# Nanobody variants against a PRC-barrel domain protein

The target is a PRC-barrel domain protein from Phyllobacteriaceae.

Target sequence: MLKLKHSAFLAAALASSTAFAQGAWTKLEDNVQVPAIGATVDQVEDLDVHNASGTKIGEVDDVLGTDASTPSALVVEFEQGGAYPKEEIVVPLDQFTWENNRLTLNVDAEGVSAMEIWND

Starting nanobody, numbered sequentially along the chain: QVQLQESGGGLVQAGGSLRLSCAASGSISSFIVVGWYRQAPGKLRELVAAITSNGYTRYADSVKGRFTISRDNAKNTVYLQMNSLKAEDTAVYYCNAIYATTLSQTKYWGQGTQVTVSS

A model of the two together, with the target as the first chain:
Amino acid sequence: MLKLKHSAFLAAALASSTAFAQGAWTKLEDNVQVPAIGATVDQVEDLDVHNASGTKIGEVDDVLGTDASTPSALVVEFEQGGAYPKEEIVVPLDQFTWENNRLTLNVDAEGVSAMEIWND
Amino acid sequence: QVQLQESGGGLVQAGGSLRLSCAASGSISSFIVVGWYRQAPGKLRELVAAITSNGYTRYADSVKGRFTISRDNAKNTVYLQMNSLKAEDTAVYYCNAIYATTLSQTKYWGQGTQVTVSS
Repeated sequence: MLKLKHSAFLAAALASSTAFAQGAWTKLEDNVQVPAIGATVDQVEDLDVHNASGTKIGEVDDVLGTDASTPSALVVEFEQGGAYPKEEIVVPLDQFTWENNRLTLNVDAEGVSAMEIWND
Repeated sequence: QVQLQESGGGLVQAGGSLRLSCAASGSISSFIVVGWYRQAPGKLRELVAAITSNGYTRYADSVKGRFTISRDNAKNTVYLQMNSLKAEDTAVYYCNAIYATTLSQTKYWGQGTQVTVSS
């Protein structure tokens, strides 16, 4: 099926992972505050993501909001070779815990595999 | 506590259709994602289709164009419409939901419904 790389003309109905979901998100500007972490978007975009055991499983790639000032989700790029998806995944912010300068994802790989794929 | 109950499974000939339902009981405040998974004998459980709270859907490559996931929020039910069924679709189908709770992440599984596609 047709995939949209640089220009979005028509979204195929069954390519819903790309067109419909991305129309609902706003990439936040670097200086926007992310209160759950106590940091700016720029600072959050550098964070490693860990599982509950403390193992690094990926990195934050972007911070998304439902508007220009309301952080709602993180885009995560997972390390290859594990159980996590190869795609970048939109993970709701409430699925993370921030403690001791560590960002922990509370959802296992199976749950992440059901979440929205980020195609920006 | 939330309980998920699948229904709609059964025996169907190849090329046929089935509609699975996943009804949630108890208190539901919100879910992050509801997914349909399947497991055939001797195989690992795999994601078939998922729908997020904001309406994003995704499908396994093997079912794209044949299966459609949808939801009815008024009935607290998620559906999987399965068309053009193949023998390879034979499996136990499970509904799974992930809820937005920061104190204890809670995944809920249904008990499964058997789908058997005869050739």

All structures and binding outcomes here are computed, and none has been measured in the laboratory.

## 1. Val33 to Ile

Changing the binder's Val33 to Ile, in CDR1, reduces predicted binding. Valine rests against the target's Ala114, and the larger isoleucine also reaches Gly111 and Met115. The binder shifts, however, forming some new contacts while its Ile32 leaves the target's Pro92 and its Tyr37 loses a hydrogen bond to the backbone of target Glu110. The extra bulk may be hard to accommodate beside this helix. The starting design remains the parent sequence.

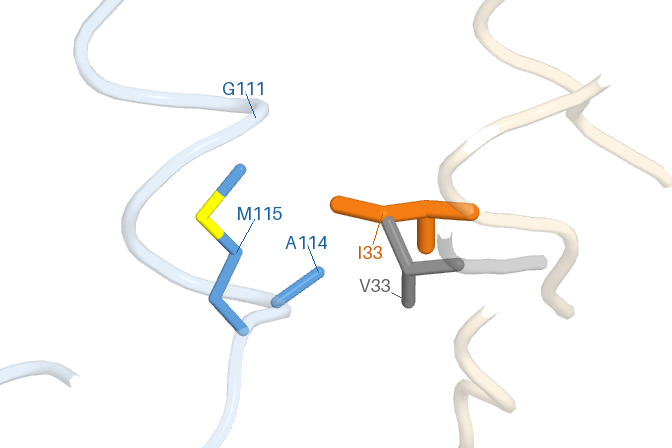
Val33 to Ile beside target Gly111, Ala114 and Met115, with the old side chain in gray, the new in orange and the target's residues in blue. Only one of the repeated predictions is pictured each time, with dashes for its possible hydrogen bonds; the discussion ignores those that don't recur across predictions.

## 2. Ile32 to Leu

With Ile32 changed to Leu in CDR1, predicted binding is improved. Isoleucine contacts the target's Pro92, whereas leucine also reaches Gln95, Val107 and Met115. Branching farther from the backbone probably lets it fit this largely nonpolar patch more fully. In CDR3, Thr102 and Gln105 gain hydrogen bonds with target Thr97 and Asp108, respectively, although the framework loses some contact with target Glu110. This variant becomes the parent sequence.

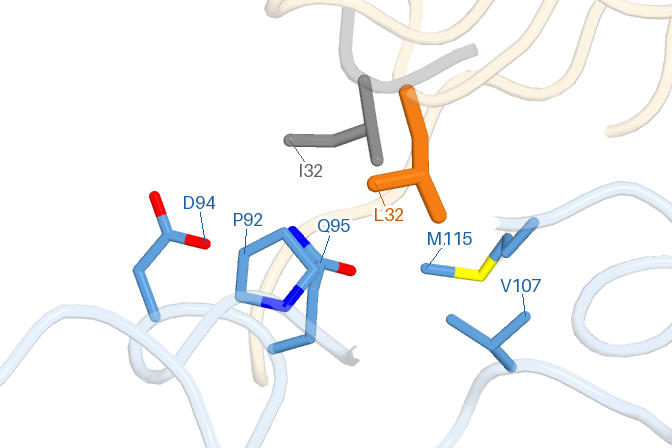
Ile32 to Leu among target Pro92, Asp94, Gln95, Val107 and Met115.

## 3. Ala50 to Gln

Replacing Ala50 with Gln in CDR2 greatly reduces predicted binding. The alanine's methyl group lies against the target's Ala114, and with glutamine no reliable bound arrangement emerges. A long polar side chain plausibly lacks room at such a close, nonpolar contact. Ala50 stays.

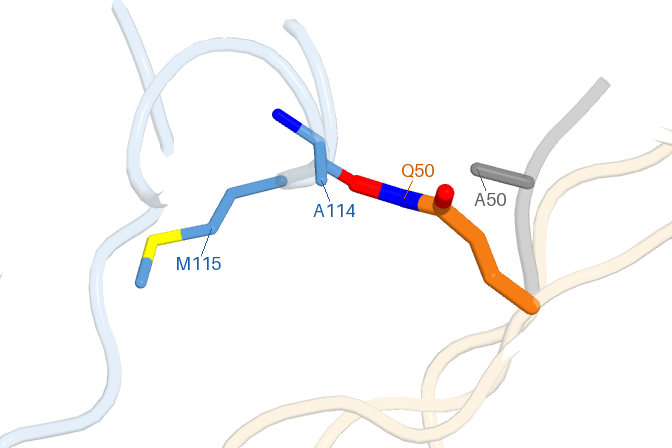
Ala50 to Gln near target Ala114 and Met115.

## 4. Leu32 to Ser, Asn54 to Tyr and Tyr56 to Phe

This variant combines Leu32 to Ser in CDR1 with Asn54 to Tyr and Tyr56 to Phe in CDR2, and predicted binding is sharply reduced. Ser32 trades leucine's nonpolar contacts for a hydrogen bond to the target's Gln95. Tyr54 lies against target Trp25 and Pro92, where asparagine made little contact. Phe56 meets target Gln22, Gly23 and Trp25 but, lacking a hydroxyl, gives up the hydrogen bond to the Ile117 backbone.

The binder also moves, breaking the salt bridge from its Arg45 to target Glu110. The decline cannot be assigned to any one change, and the parent sequence is kept.

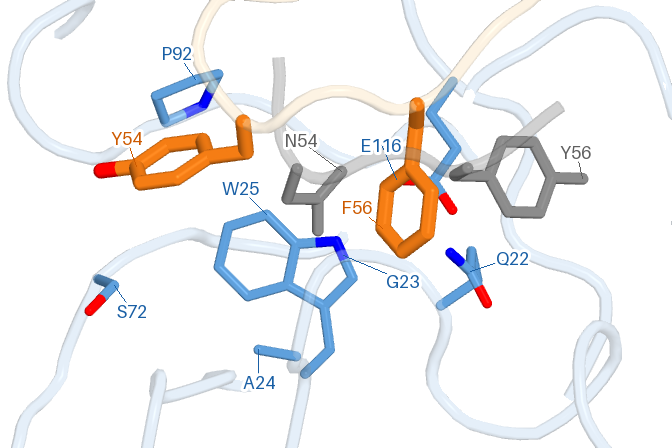
Tyr56 to Phe and Asn54 to Tyr, with target residues including Gln22, Trp25, Pro92 and Glu116.

## 5. Val33 to Leu, Ala100 to Phe and Leu103 to Thr

Predicted binding is greatly reduced when Val33 to Leu in CDR1 accompanies Ala100 to Phe and Leu103 to Thr in CDR3. In the parent sequence, Val33 contacts the target's Ala114, Ala100 grazes Gln95 and Val107, and Leu103 only brushes Asn106. The variant cannot be placed on the target with confidence. Crowding by the larger residues at 33 and 100 is possible, but their effects are not separated. None of the changes is retained.

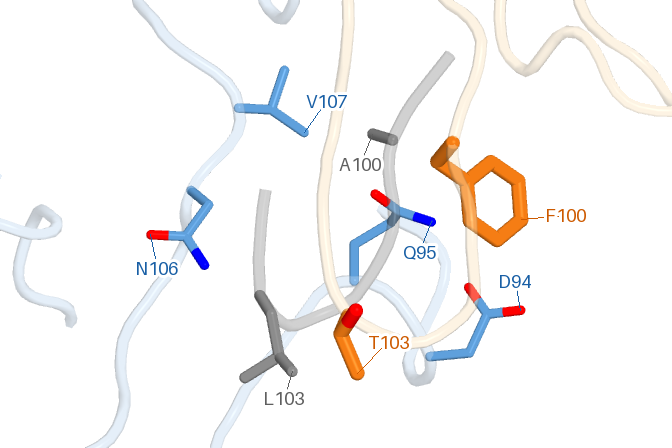
Ala100 to Phe and Leu103 to Thr, overlaid on the parent's pose near target Asp94, Gln95, Asn106 and Val107.

## 6. Gly55 to Asp

Changing Gly55 to Asp in CDR2 leaves predicted binding essentially unchanged. Glycine has no consistent contact with the target, while aspartate touches its Gln22. The new carboxylate forms no salt bridge, and this apparently peripheral contact seems to add little. The parent sequence keeps Gly55.

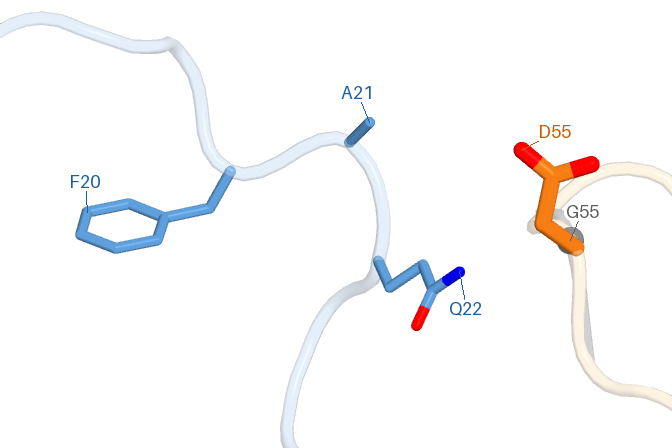
Gly55 to Asp beside target Phe20, Ala21 and Gln22.

## 7. Val33 to Thr, Asn54 to Asp and Tyr56 to Asn

Together, Val33 to Thr in CDR1 and Asn54 to Asp and Tyr56 to Asn in CDR2 cause a large reduction in predicted binding. No dependable complex is obtained, so only the old contacts offer clues. Threonine brings a hydroxyl to the nonpolar contact with target Ala114, and Asp54 puts a negative charge near target Glu116. Asn56 may be too short to replace the tyrosine's contacts with target Met115, Glu116 and Ile117. Any of these could contribute, and the variant is discarded.

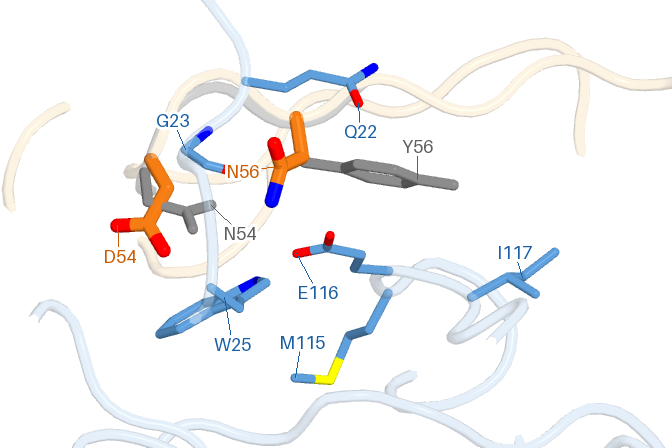
Tyr56 to Asn and Asn54 to Asp, overlaid on the parent's pose near target residues including Trp25, Met115, Glu116 and Ile117.

## 8. Thr102 to Ser

Thr102 to Ser, in CDR3, improves predicted binding. Threonine contacts the target's Gln95 and Phe96, and its backbone forms hydrogen bonds with Thr97 and Asn106. Serine keeps these interactions and adds a backbone-to-backbone hydrogen bond with target Asp94. Removing the branch next to the main chain may let the loop settle more closely. The new parent sequence carries Leu32 and Ser102.

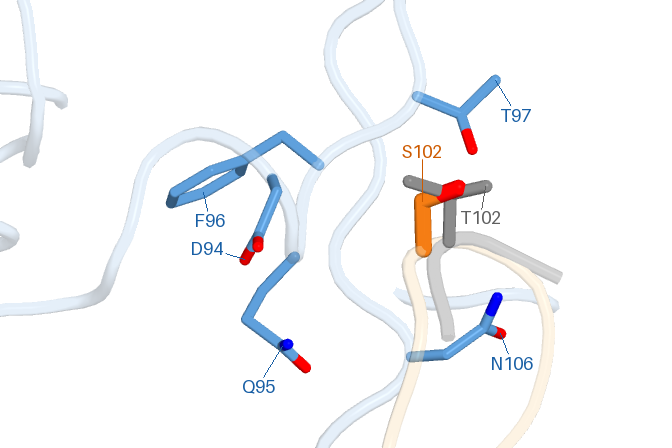
Thr102 to Ser with target Asp94, Gln95, Phe96, Thr97 and Asn106.

## 9. Leu32 to Ser

When Leu32 to Ser is the only change, predicted binding is greatly reduced. Serine forms a hydrogen bond with the target's Gln95 but abandons leucine's contacts with Pro92, Val107 and Met115. The binder repositions, and CDR2 gains interactions with target Ser72, Pro92 and Asp94. Meanwhile, binder Val33 leaves target Ala114, and binder Tyr56 loses its hydrogen bond to the target's Ile117 backbone. With the rest of this sequence as it is, the new contacts apparently cannot offset those losses. The parent sequence retains Leu32.

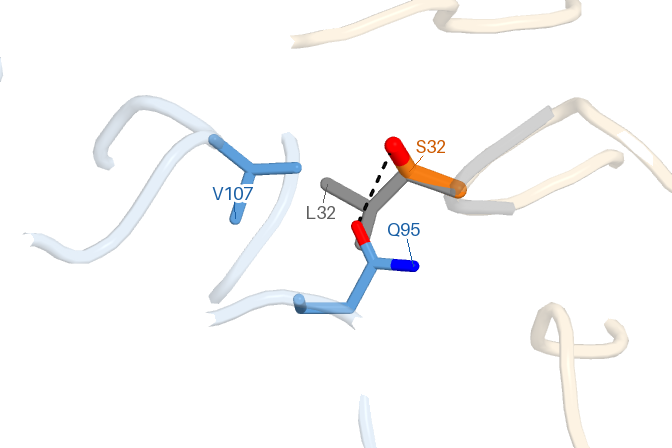
Leu32 to Ser near target Gln95 and Val107, with the old binder overlaid on the new pose.

## 10. Lys107 to Asn

A change from Lys107 to Asn in CDR3 reduces predicted binding by a wide margin. Lysine forms salt bridges with the target's Asp108 and Glu110, whereas the shorter, neutral asparagine only skims Asp108. No other contact change accompanies this loss, which suggests that the acidic pair needs a positive charge within reach. Lys107 is kept.

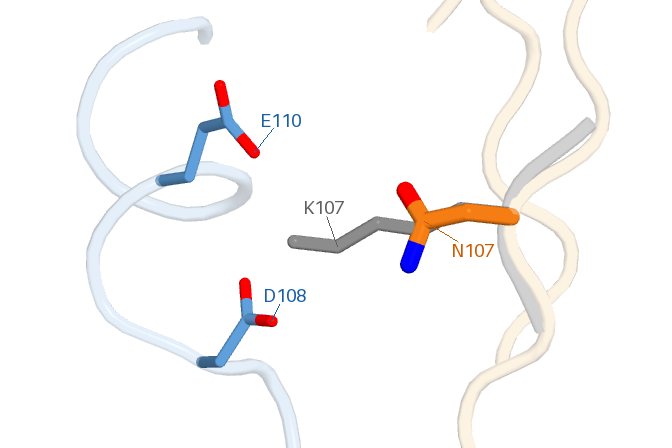
Lys107 to Asn facing target Asp108 and Glu110.

## 11. Ser104 to Phe

With Ser104 changed to Phe in CDR3, predicted binding is about the same. Both residues make only marginal contact with the target's Asn106. The aromatic ring appears to find no surface to cover, so its size brings neither a clear benefit nor a penalty. The change is not carried forward.

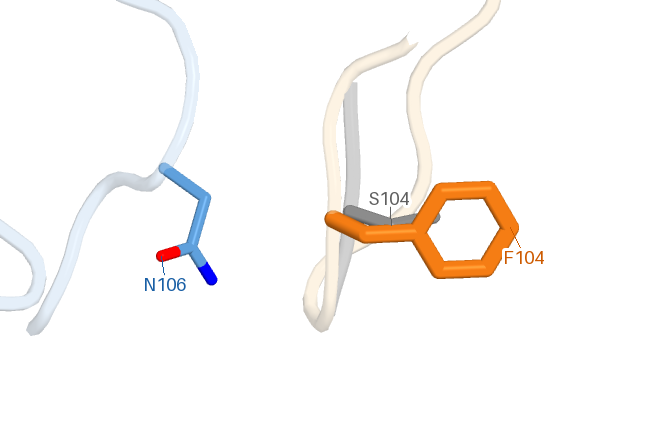
Ser104 to Phe near target Asn106.

## 12. Gln105 to Tyr

Replacing Gln105 with Tyr in CDR3 reduces predicted binding. Glutamine touches the target's Val107 and forms hydrogen bonds with both the backbone and side chain of Asp108. Tyrosine spreads over target Asn106 to Asp108 and keeps the side-chain bond, but loses the backbone one. Binder Leu32 also parts from target Val107, and binder Ser102 from target Gln95. A flexible amide probably suits this loop better than a rigid ring, and Gln105 stays.

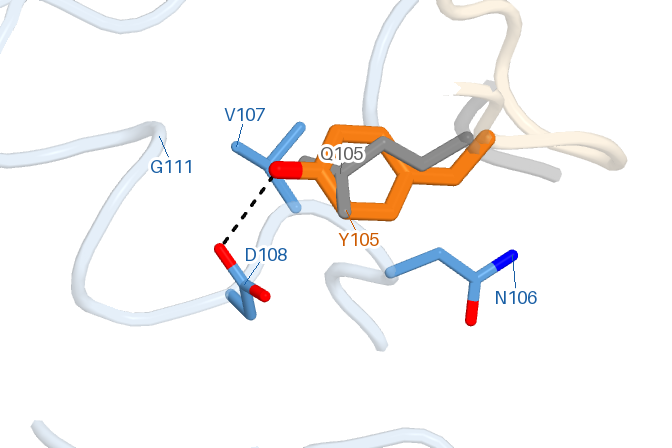
Gln105 to Tyr beside target Asn106, Val107, Asp108 and Gly111.

## 13. Asn54 to Arg, Tyr56 to Lys and Arg58 to Lys

The CDR2 changes Asn54 to Arg, Tyr56 to Lys and Arg58 to Lys together leave predicted binding much reduced. Arg54 makes fuller contact with the target's Gly23 and Trp25 than asparagine did. Lys56 exchanges the hydrogen bond to the target's Ile117 backbone for one to Gly23, and touches Glu116 without forming a salt bridge. Lys58 preserves arginine's hydrogen bonds to the backbone of target Ser113 and Met115. These contacts do not explain so large a decline, and no change is isolated. The parent sequence stands.

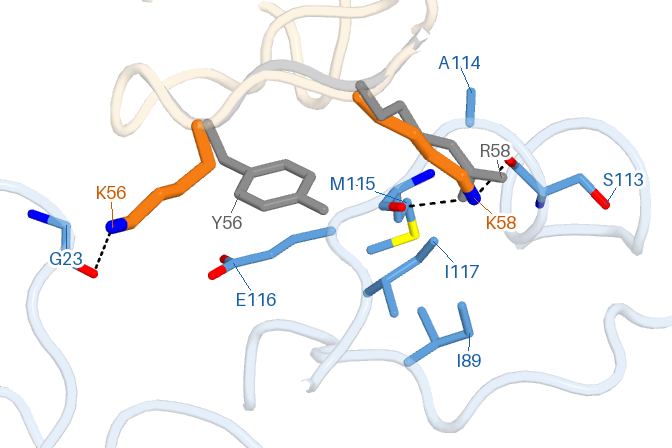
Arg58 to Lys and Tyr56 to Lys, with target residues including Gly23, Ser113, Met115, Glu116 and Ile117.

## 14. Thr52 to Gln

Predicted binding is reduced by changing Thr52 to Gln in CDR2. Both side chains contact the target's Met115, and glutamine adds a hydrogen bond to the Glu116 backbone. The contacts therefore give no clear reason for the result, although fixing a longer, flexible side chain in place may carry a cost. Thr52 is retained.

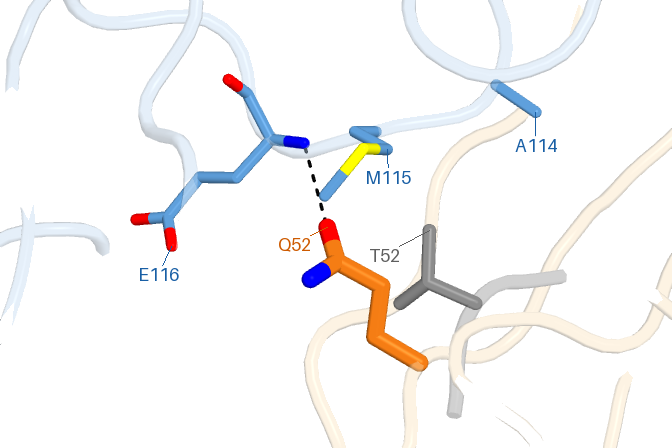
Thr52 to Gln near target Ala114, Met115 and Glu116.

## 15. Ser102 to Glu

Ser102 to Glu, in CDR3, reduces predicted binding. The backbone hydrogen bonds with target Asp94, Thr97 and Asn106 survive, but serine's close contacts with Gln95 and Phe96 disappear. Gains elsewhere, at target Gly111 and Met115, evidently do not compensate. Since serine also outperforms threonine, this site seems to prefer a small side chain, and a negative charge near target Asp94 may be a further drawback. Ser102 remains.

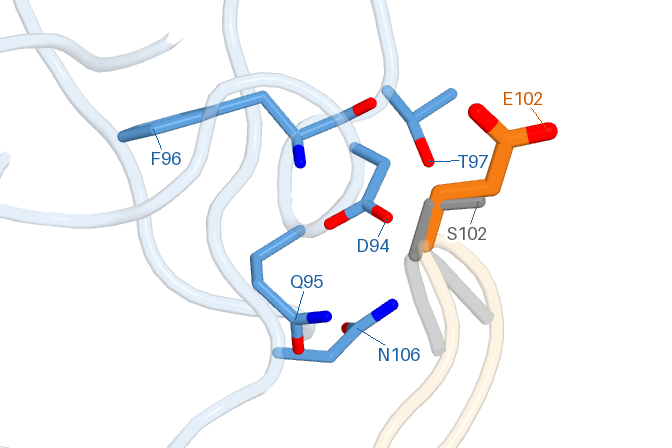
Ser102 to Glu with target Asp94, Gln95, Phe96, Thr97 and Asn106.

## 16. Leu32 to Ser, Tyr56 to Arg and Thr57 to Ile

Combining Leu32 to Ser in CDR1 with Tyr56 to Arg and Thr57 to Ile in CDR2 improves predicted binding. Ser32 again exchanges nonpolar contacts for a hydrogen bond to the target's Gln95. Arg56 gives up tyrosine's bond to the target's Ile117 backbone, but forms a salt bridge with Glu116, lies against Trp25 and makes hydrogen bonds to Gln22 and the Gly23 backbone. Ile57 bonds to target Gln22 through its own backbone, where threonine had no lasting contact. Binder Ser53 gains hydrogen bonds to target Asp94 and Gln95, although binder Val33 leaves target Ala114.

Because Ser32 alone sharply reduces predicted binding, the gain depends on one or both CDR2 changes. They may secure an arrangement that serine cannot support by itself, but their separate contributions are unknown. All three changes are carried forward.

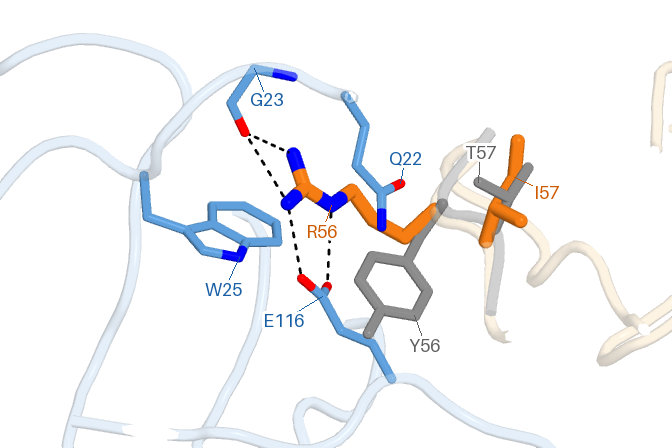
Tyr56 to Arg and Thr57 to Ile near target Gln22, Gly23, Trp25 and Glu116, with the old binder overlaid on the new pose.

## The resulting design

Variant 16 is the best overall. It differs from the start by Ile32 to Ser, Tyr56 to Arg, Thr57 to Ile and Thr102 to Ser. Its predicted binding is greatly improved over the starting design, and its interface is modelled with confidence.

Final sequence: QVQLQESGGGLVQAGGSLRLSCAASGSISSFSVVGWYRQAPGKLRELVAAITSNGRIRYADSVKGRFTISRDNAKNTVYLQMNSLKAEDTAVYYCNAIYATSLSQTKYWGQGTQVTVSS

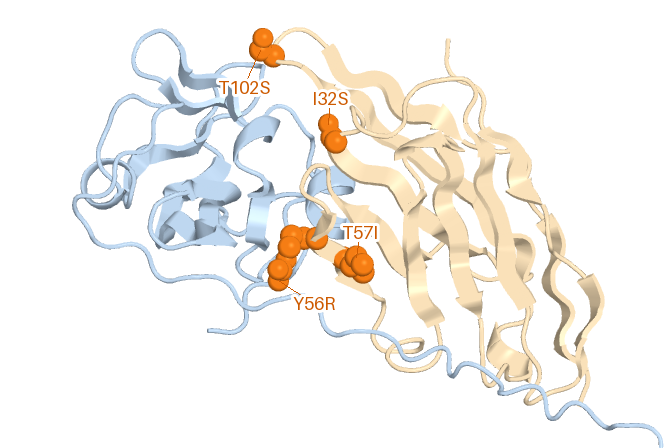
The final complex, with the target in pale blue, the binder in pale orange and side chains that differ from the start as orange spheres.

## What the predictions favor

At the target's acidic Asp108 and Glu110, the predictions favor a long, positive side chain at binder position 107, supported by a hydrogen-bonding glutamine at 105. Asparagine at 107 and tyrosine at 105 both reduce predicted binding.

Along target Ser113 to Ile117, the modelled interface uses the binder's Arg58 for backbone hydrogen bonds and its Leu47 and Thr52 for close contact. Compact residues are favored at binder positions 33, 50 and 52, where every larger replacement tried fares worse. A small, neutral serine is likewise preferred at 102, near target Asp94 to Thr97.

Binder position 32 depends on its partners. Alongside Tyr56, leucine is favored, covering target Pro92, Val107 and Met115. Serine is favored only in combination with Arg56 and Ile57, which engage target Gln22, with the arginine also reaching Trp25 and Glu116. These three residues are best kept as a set, since simply adding positive charge to CDR2 does not reproduce the predicted gain, and neither aspartate at 55 nor phenylalanine at 104 offers any.